Changing a nanobody against an SDR family oxidoreductase

The target is a short-chain dehydrogenase/reductase (SDR) family oxidoreductase from Pantoea, possibly just one domain of it. Its site consists of a helix and the strands beside it.

Target sequence: MTKRGISVSAQTLKGKVALITGGGTGLSLAGAKHLAEEGAFVYIAGRRQNVLDEAIKQTGPNAHTIVADVSHKKEMVMVASVIQQEKGNLDIIFPHAGQDQR

The binder is a nanobody of 119 residues, starting from this sequence: QVKLQESGGGLVQPGGSLRLSCASSVPISSINYMGWYRQAPGKQRELVAGITIFGSTNYADSVKGRFTISRDDAKNTVFLQMNSLTTEDTAVYYCNALGLEGDRVKQYWGQGTQVTVSS

The predicted pose of the binder on its target:
Amino acid sequence: MTKRGISVSAQTLKGKVALITGGGTGLSLAGAKHLAEEGAFVYIAGRRQNVLDEAIKQTGPNAHTIVADVSHKKEMVMVASVIQQEKGNLDIIFPHAGQDQR
Amino acid sequence: QVKLQESGGGLVQPGGSLRLSCASSVPISSINYMGWYRQAPGKQRELVAGITIFGSTNYADSVKGRFTISRDDAKNTVFLQMNSLTTEDTAVYYCNALGLEGDRVKQYWGQGTQVTVSS
Repeated sequence: MTKRGISVSAQTLKGKVALITGGGTGLSLAGAKHLAEEGAFVYIAGRRQNVLDEAIKQTGPNAHTIVADVSHKKEMVMVASVIQQEKGNLDIIFPHAGQDQR
Repeated sequence: QVKLQESGGGLVQPGGSLRLSCASSVPISSINYMGWYRQAPGKQRELVAGITIFGSTNYADSVKGRFTISRDDAKNTVFLQMNSLTTEDTAVYYCNALGLEGDRVKQYWGQGTQVTVSS
């Protein structure tokens, strides 16, 4: 398609669906905001509802939240499946920067 | 094996309300995700609302504020309360469930219930 859609600040991720597994804080929240600003639809997964509630306010209307403990493989598989069921694709997975530390 | 049975569809005037029910043949406390999807003639099936086993809900933009998905584990049923209906809401509404069987995700669909909004 046209190369003009690659310009700075373009909606280069329009039509893309992303999952952020870090619960919507720190670098994960910054990533969610960035992806949403570039046109992606963002799912934010984390264990704590109150953290997700604050994250969605900052990320805007192009995002949804899912309460899950993504450190458990079965919960991660189910989150991905829900996203595929609801949106038809999952294009980007942005891992939580502190996931290994808990 | 999960079997889903929808009910509550029908004919309603614009501005009216309906409540759809989806009864499950197994406890919904064991089902990871349930959702309502709809398909109007000539269109693709689209998300209306979804709810996870932990209560996270998602809604299509076109129904936000008008529709509410809820679950009642005691009745083994997921509901869709539809308020302020318009002709654009006319469709067959399908109940969907996702569950884990071992490491595999299994998907189940009901037969659908017709909702018709017409004056």

Numbering runs sequentially along each chain, with no antibody scheme. All structures and effects on binding are computed from a model of the interface, not measured. The target's helix presents Lys74, Met78, Ser81, Val82, Gln85 and Glu86, while its strands present Tyr43, His64, Ile66 and Val67. Each step changes the best binder so far, called the parent sequence, and is judged against it.

Step 1 combines Y33R and K106S. The binder's Tyr33, in CDR1, packs against target Val82 and Glu86 and hydrogen-bonds to the latter, while Lys106 in CDR3 has no lasting contact. In the prediction, the pair seems to hurt binding badly, and no reliable pose emerges. Arginine could pair with glutamate but may replace the ring's packing poorly, although the two changes cannot be separated.

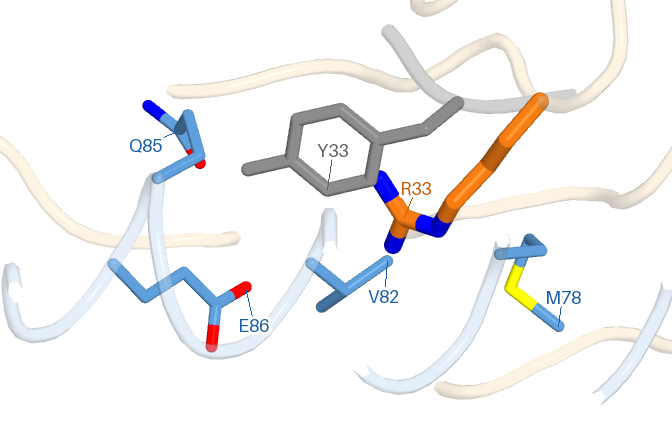
Y33R is shown near target Met78, Val82, Gln85 and Glu86, with the old side chain gray, the new one orange and target residues blue. Throughout, dashed lines are the polar contacts of just the one model drawn; only those that persist from model to model count as bonds in the text.

Step 2, S56H, replaces a CDR2 serine that hydrogen-bonds to the backbone of target Val67. Predicted affinity sinks far below the parent's, and the model cannot place the binder with confidence. A histidine ring is probably too large to approach the strand as a small hydroxyl does.

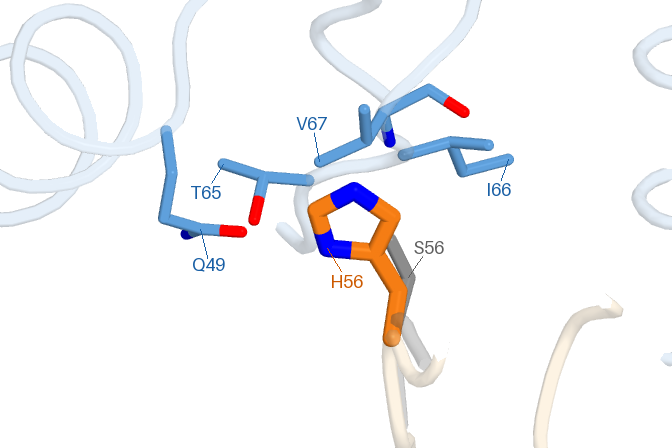
S56H is overlaid on the parent's pose near target Thr65, Ile66 and Val67.

Step 3, N32D, alters a CDR1 asparagine resting on target Met78. The change is worth a look because it greatly impairs predicted binding, leaving the pose uncertain. The shape is almost unchanged, so the likely cost is a negative charge beside a nonpolar side chain.

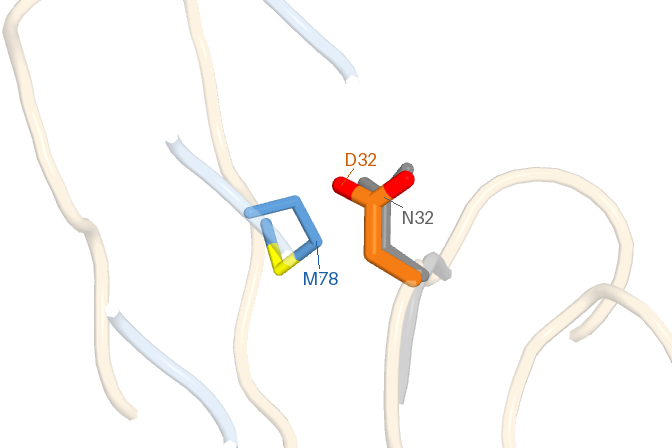
N32D is overlaid on the parent's pose beside target Met78.

Step 4 pairs Y33F with N58P. Tyr33 meets target Val82 and Glu86, and Asn58 in CDR2 both packs against and hydrogen-bonds to target His64 and Glu86. Modelled binding seems to suffer severely, with no dependable pose. Neither new side chain can donate a hydrogen bond to Glu86, and proline may also distort the backbone, so either could be responsible.

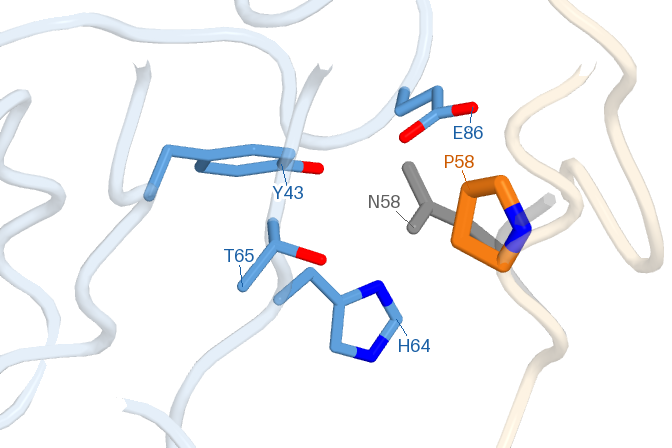
N58P is overlaid on the parent's pose near target Tyr43, His64 and Glu86.

Step 5, Y59D, changes a CDR2 tyrosine that only grazes target His64. Computed affinity rises above the parent's, and Asp59 is carried forward. It makes no persistent contact with the target, so the contacts do not explain the gain.

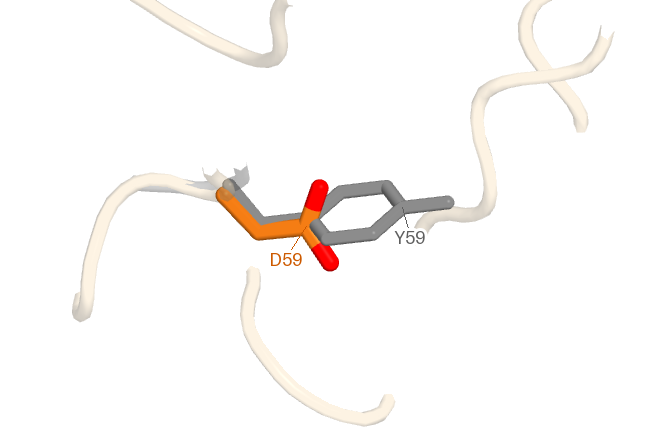
Y59D is shown with no target residue close enough to draw.

Step 6 combines N58W and Q107M. In the new parent sequence, Asn58 hydrogen-bonds to target Tyr43 as well as His64 and Glu86, and Gln107 in CDR3 hydrogen-bonds to target Gln85. The pair sharply impairs predicted binding, and the pose becomes unreliable. Both changes trade a polar amide for a largely nonpolar group, plausibly disrupting these bonds.

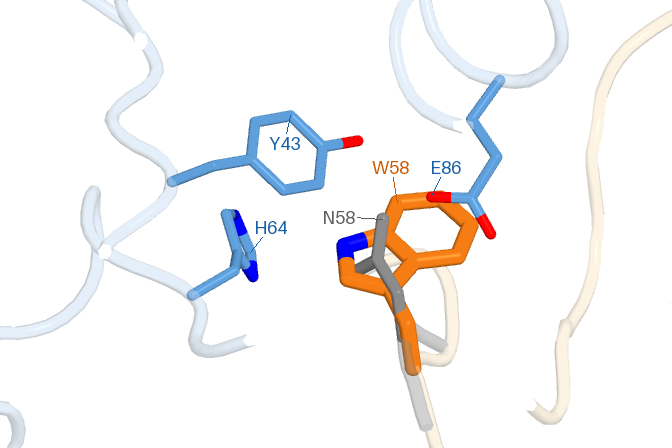
N58W is overlaid on the parent's pose near target Tyr43, His64 and Glu86.

Step 7, Y33A, removes the ring and hydroxyl that meet target Val82 and Glu86. This seems very harmful to modelled binding, and no clear pose remains. Since the change comes alone, it shows that Tyr33 matters in the model, presumably because a methyl group can neither cover the valine nor bond to the glutamate.

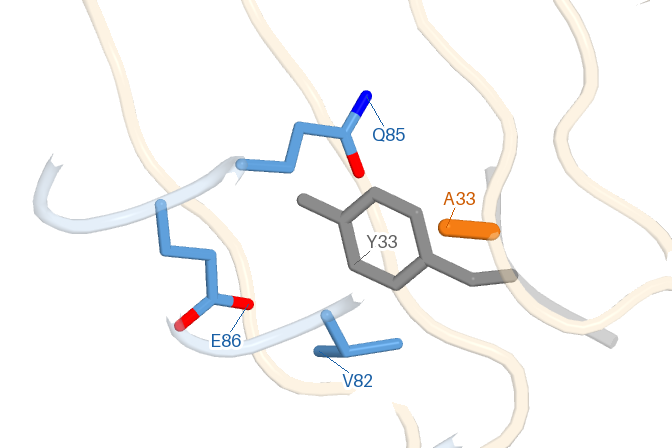
Y33A is shown near target Val82, Gln85 and Glu86.

Step 8, N96D, changes a CDR3 asparagine that packs against and hydrogen-bonds to target Gln85. Expected affinity falls far below the parent's, without a trustworthy pose. Aspartate lacks the amide's hydrogen-bond donor and adds a charge that may be costly to bury.

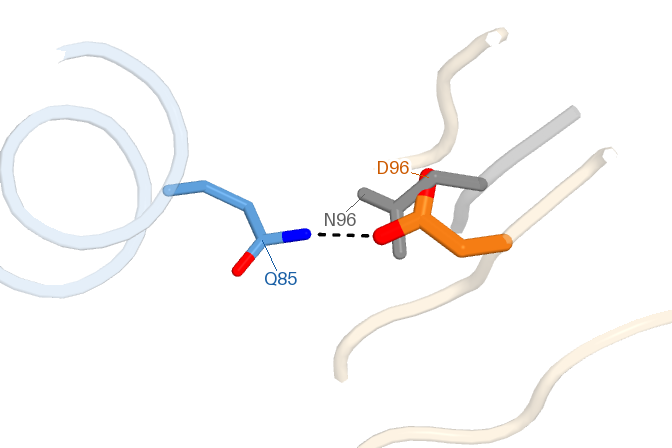
N96D is shown beside target Gln85.

Step 9 shortens two side chains, with Y33S at the contact with target Val82 and Glu86 and Q107N at the hydrogen bond to target Gln85. Together they greatly impair computed binding and leave the pose unresolved. Both remain polar but may fall short of their partners, and their separate effects are unknown.

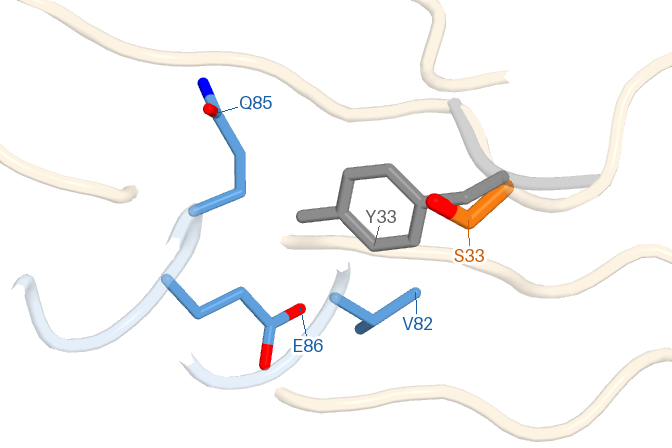
Y33S is overlaid on the parent's pose near target Val82, Gln85 and Glu86.

Step 10 combines F54L and L100Y. Phe54 in CDR2 rests on target Val67, and Leu100 in CDR3 lies against target Lys74 and Met78. In the prediction, the pair seems to help binding, and both changes join the parent sequence. Leu54 still packs on Val67, while Tyr100 keeps the leucine's contacts and adds a hydrogen bond to the Lys74 backbone, although the binder's Leu98 loses a contact with Met78. The added bond is a plausible benefit, but neither change is tested alone.

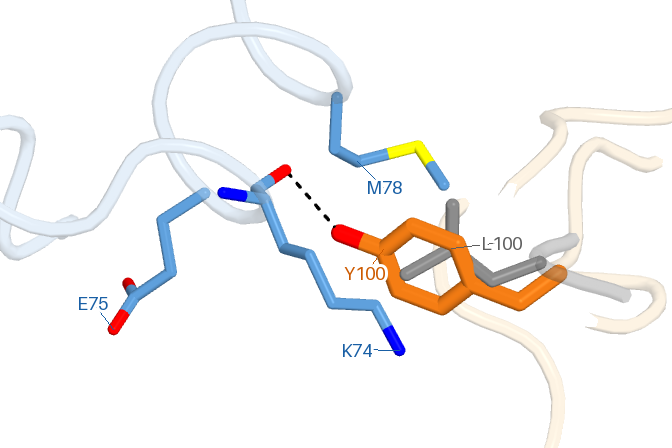
L100Y is shown near target Lys74, Glu75 and Met78.

Step 11 pairs L54G with Y100L, changing the leucine on target Val67 and the tyrosine on target Lys74 and Met78. Predicted affinity drops far below the parent's. Gly54 merely brushes target Gln49, and the binder's Ser56 loses its bond to the Val67 backbone. Leu100 retains the packing but not the hydrogen bond. Earlier parents managed with Leu100, which suggests, without proving, that losing the nonpolar side chain at 54 does much of the damage.

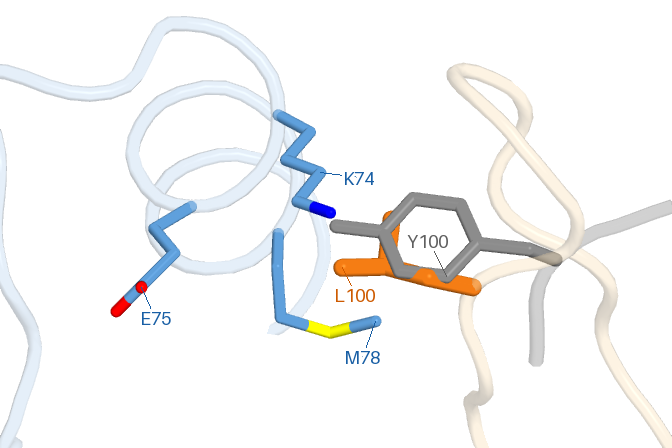
Y100L is shown near target Lys74, Glu75 and Met78.

Step 12 combines Y33R and Y100L, replacing one tyrosine at target Val82 and Glu86 and another at target Lys74 and Met78. The pair markedly impairs modelled binding, and no credible pose is found. Designs with Leu100 can hold a pose, so suspicion falls mainly on Arg33, as an opposite charge alone may not satisfy Glu86.

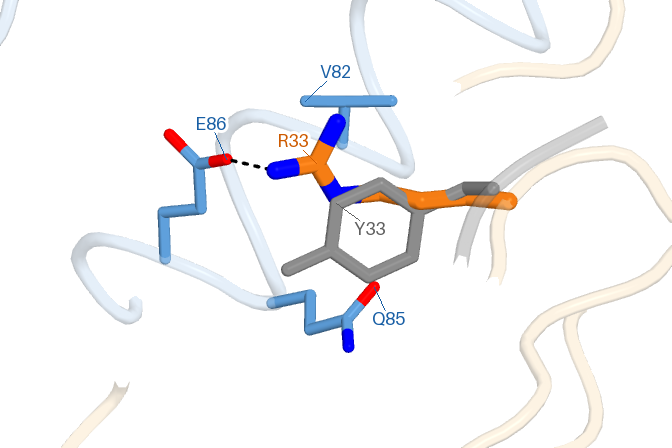
Y33R is shown near target Val82, Gln85 and Glu86.

Step 13 introduces S56W and N58Q. Ser56 packs on target Ile66 and bonds to the Val67 backbone, while Asn58 bonds to target Tyr43, His64 and Glu86. Computed binding seems to suffer heavily, and the binder's placement is uncertain. Tryptophan may crowd the strand, and glutamine may carry its amide too far, but either could account for the loss.

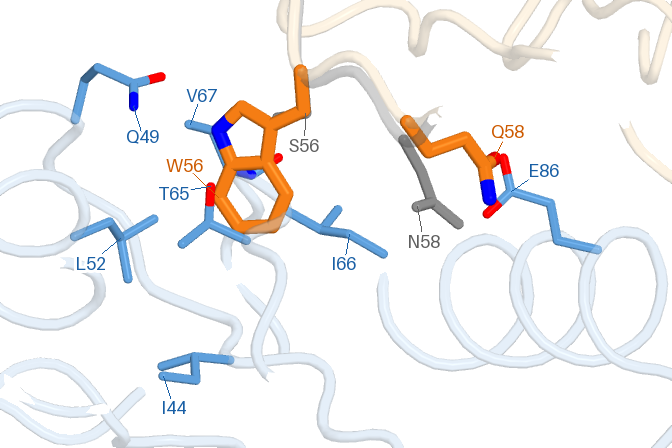
S56W and N58Q are overlaid on the parent's pose near target Thr65, Ile66, Val67 and Glu86.

Step 14, G99L, replaces a CDR3 glycine in slight contact with target Met78. Predicted affinity climbs above the parent's, and Leu99 is kept. It too only skims Met78, and the binder's Val105 stops packing on target Ser81. The contacts offer no clear explanation, though leucine might restrain the loop.

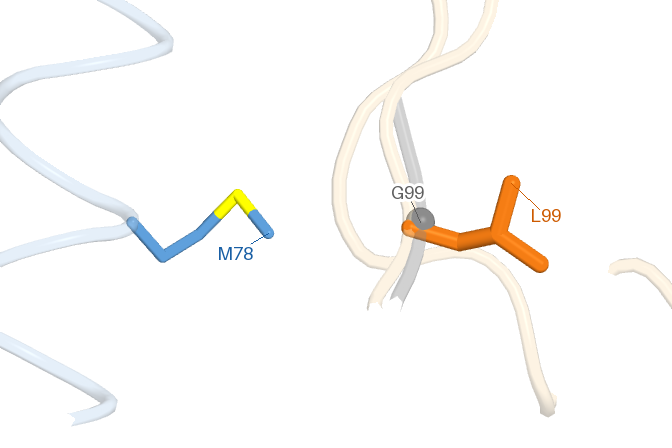
G99L is shown beside target Met78.

Step 15, Y33Q, puts an amide in place of the tyrosine on target Val82 and Glu86. It strongly impairs expected binding, and no convincing pose results. Glutamine can donate a hydrogen bond, so the ring's shape and reach probably matter too.

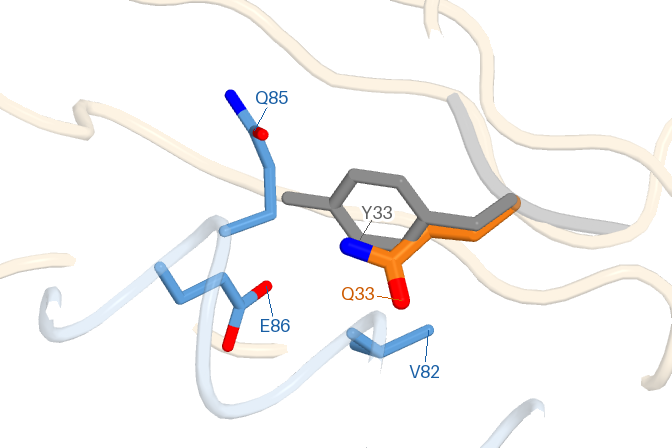
Y33Q is overlaid on the parent's pose near target Val82, Gln85 and Glu86.

Step 16, N58Y, replaces the asparagine bonded to target Tyr43, His64 and Glu86. In the model, this seems to hurt binding greatly and leaves no settled pose. As with the other replacements here, the likely reason is a poor match to polar partners that suit a short amide able to both donate and accept hydrogen bonds.

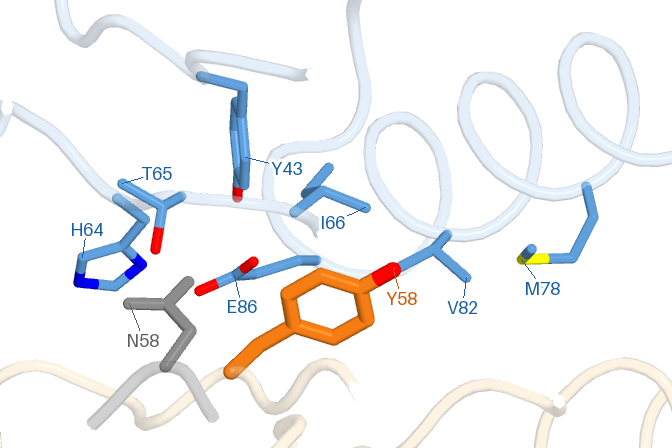
N58Y is shown near target Tyr43, His64, Ile66 and Glu86.

The best design is the one from step 14, carrying F54L, Y59D, G99L and L100Y. Its interface is modelled with confidence, and its predicted binding is far better than that of the starting design.

Final sequence: QVKLQESGGGLVQPGGSLRLSCASSVPISSINYMGWYRQAPGKQRELVAGITILGSTNDADSVKGRFTISRDDAKNTVFLQMNSLTTEDTAVYYCNALLYEGDRVKQYWGQGTQVTVSS

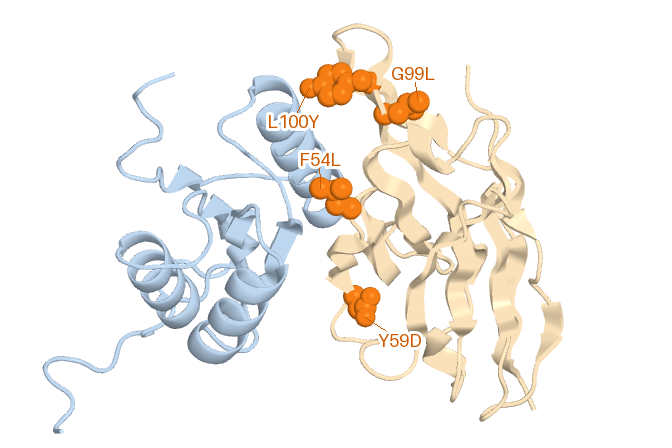
The final complex is shown with the target pale blue, the binder pale orange and the changed side chains as orange spheres.

Against this target, the predictions favor keeping the binder's polar contacts precise: Tyr33 on target Val82 and Glu86, Asn58 among target Tyr43, His64 and Glu86, and a small Ser56 at the Val67 backbone. Target Gln85 is met by the neutral amides of Asn96 and Gln107 and by framework Tyr37. Nonpolar packing comes from Leu54 on target Val67, Leu98 along the helix, Val105 on target Met78 and framework Leu47 against target Glu86, while Tyr100 both packs and hydrogen-bonds at target Lys74. Asp59 and Leu99 are favored for reasons the contacts leave open. The predictions argue against replacing Tyr33 or Asn58, enlarging position 56, placing aspartate at 32 or 96 and, less certainly, removing the side chain at 54.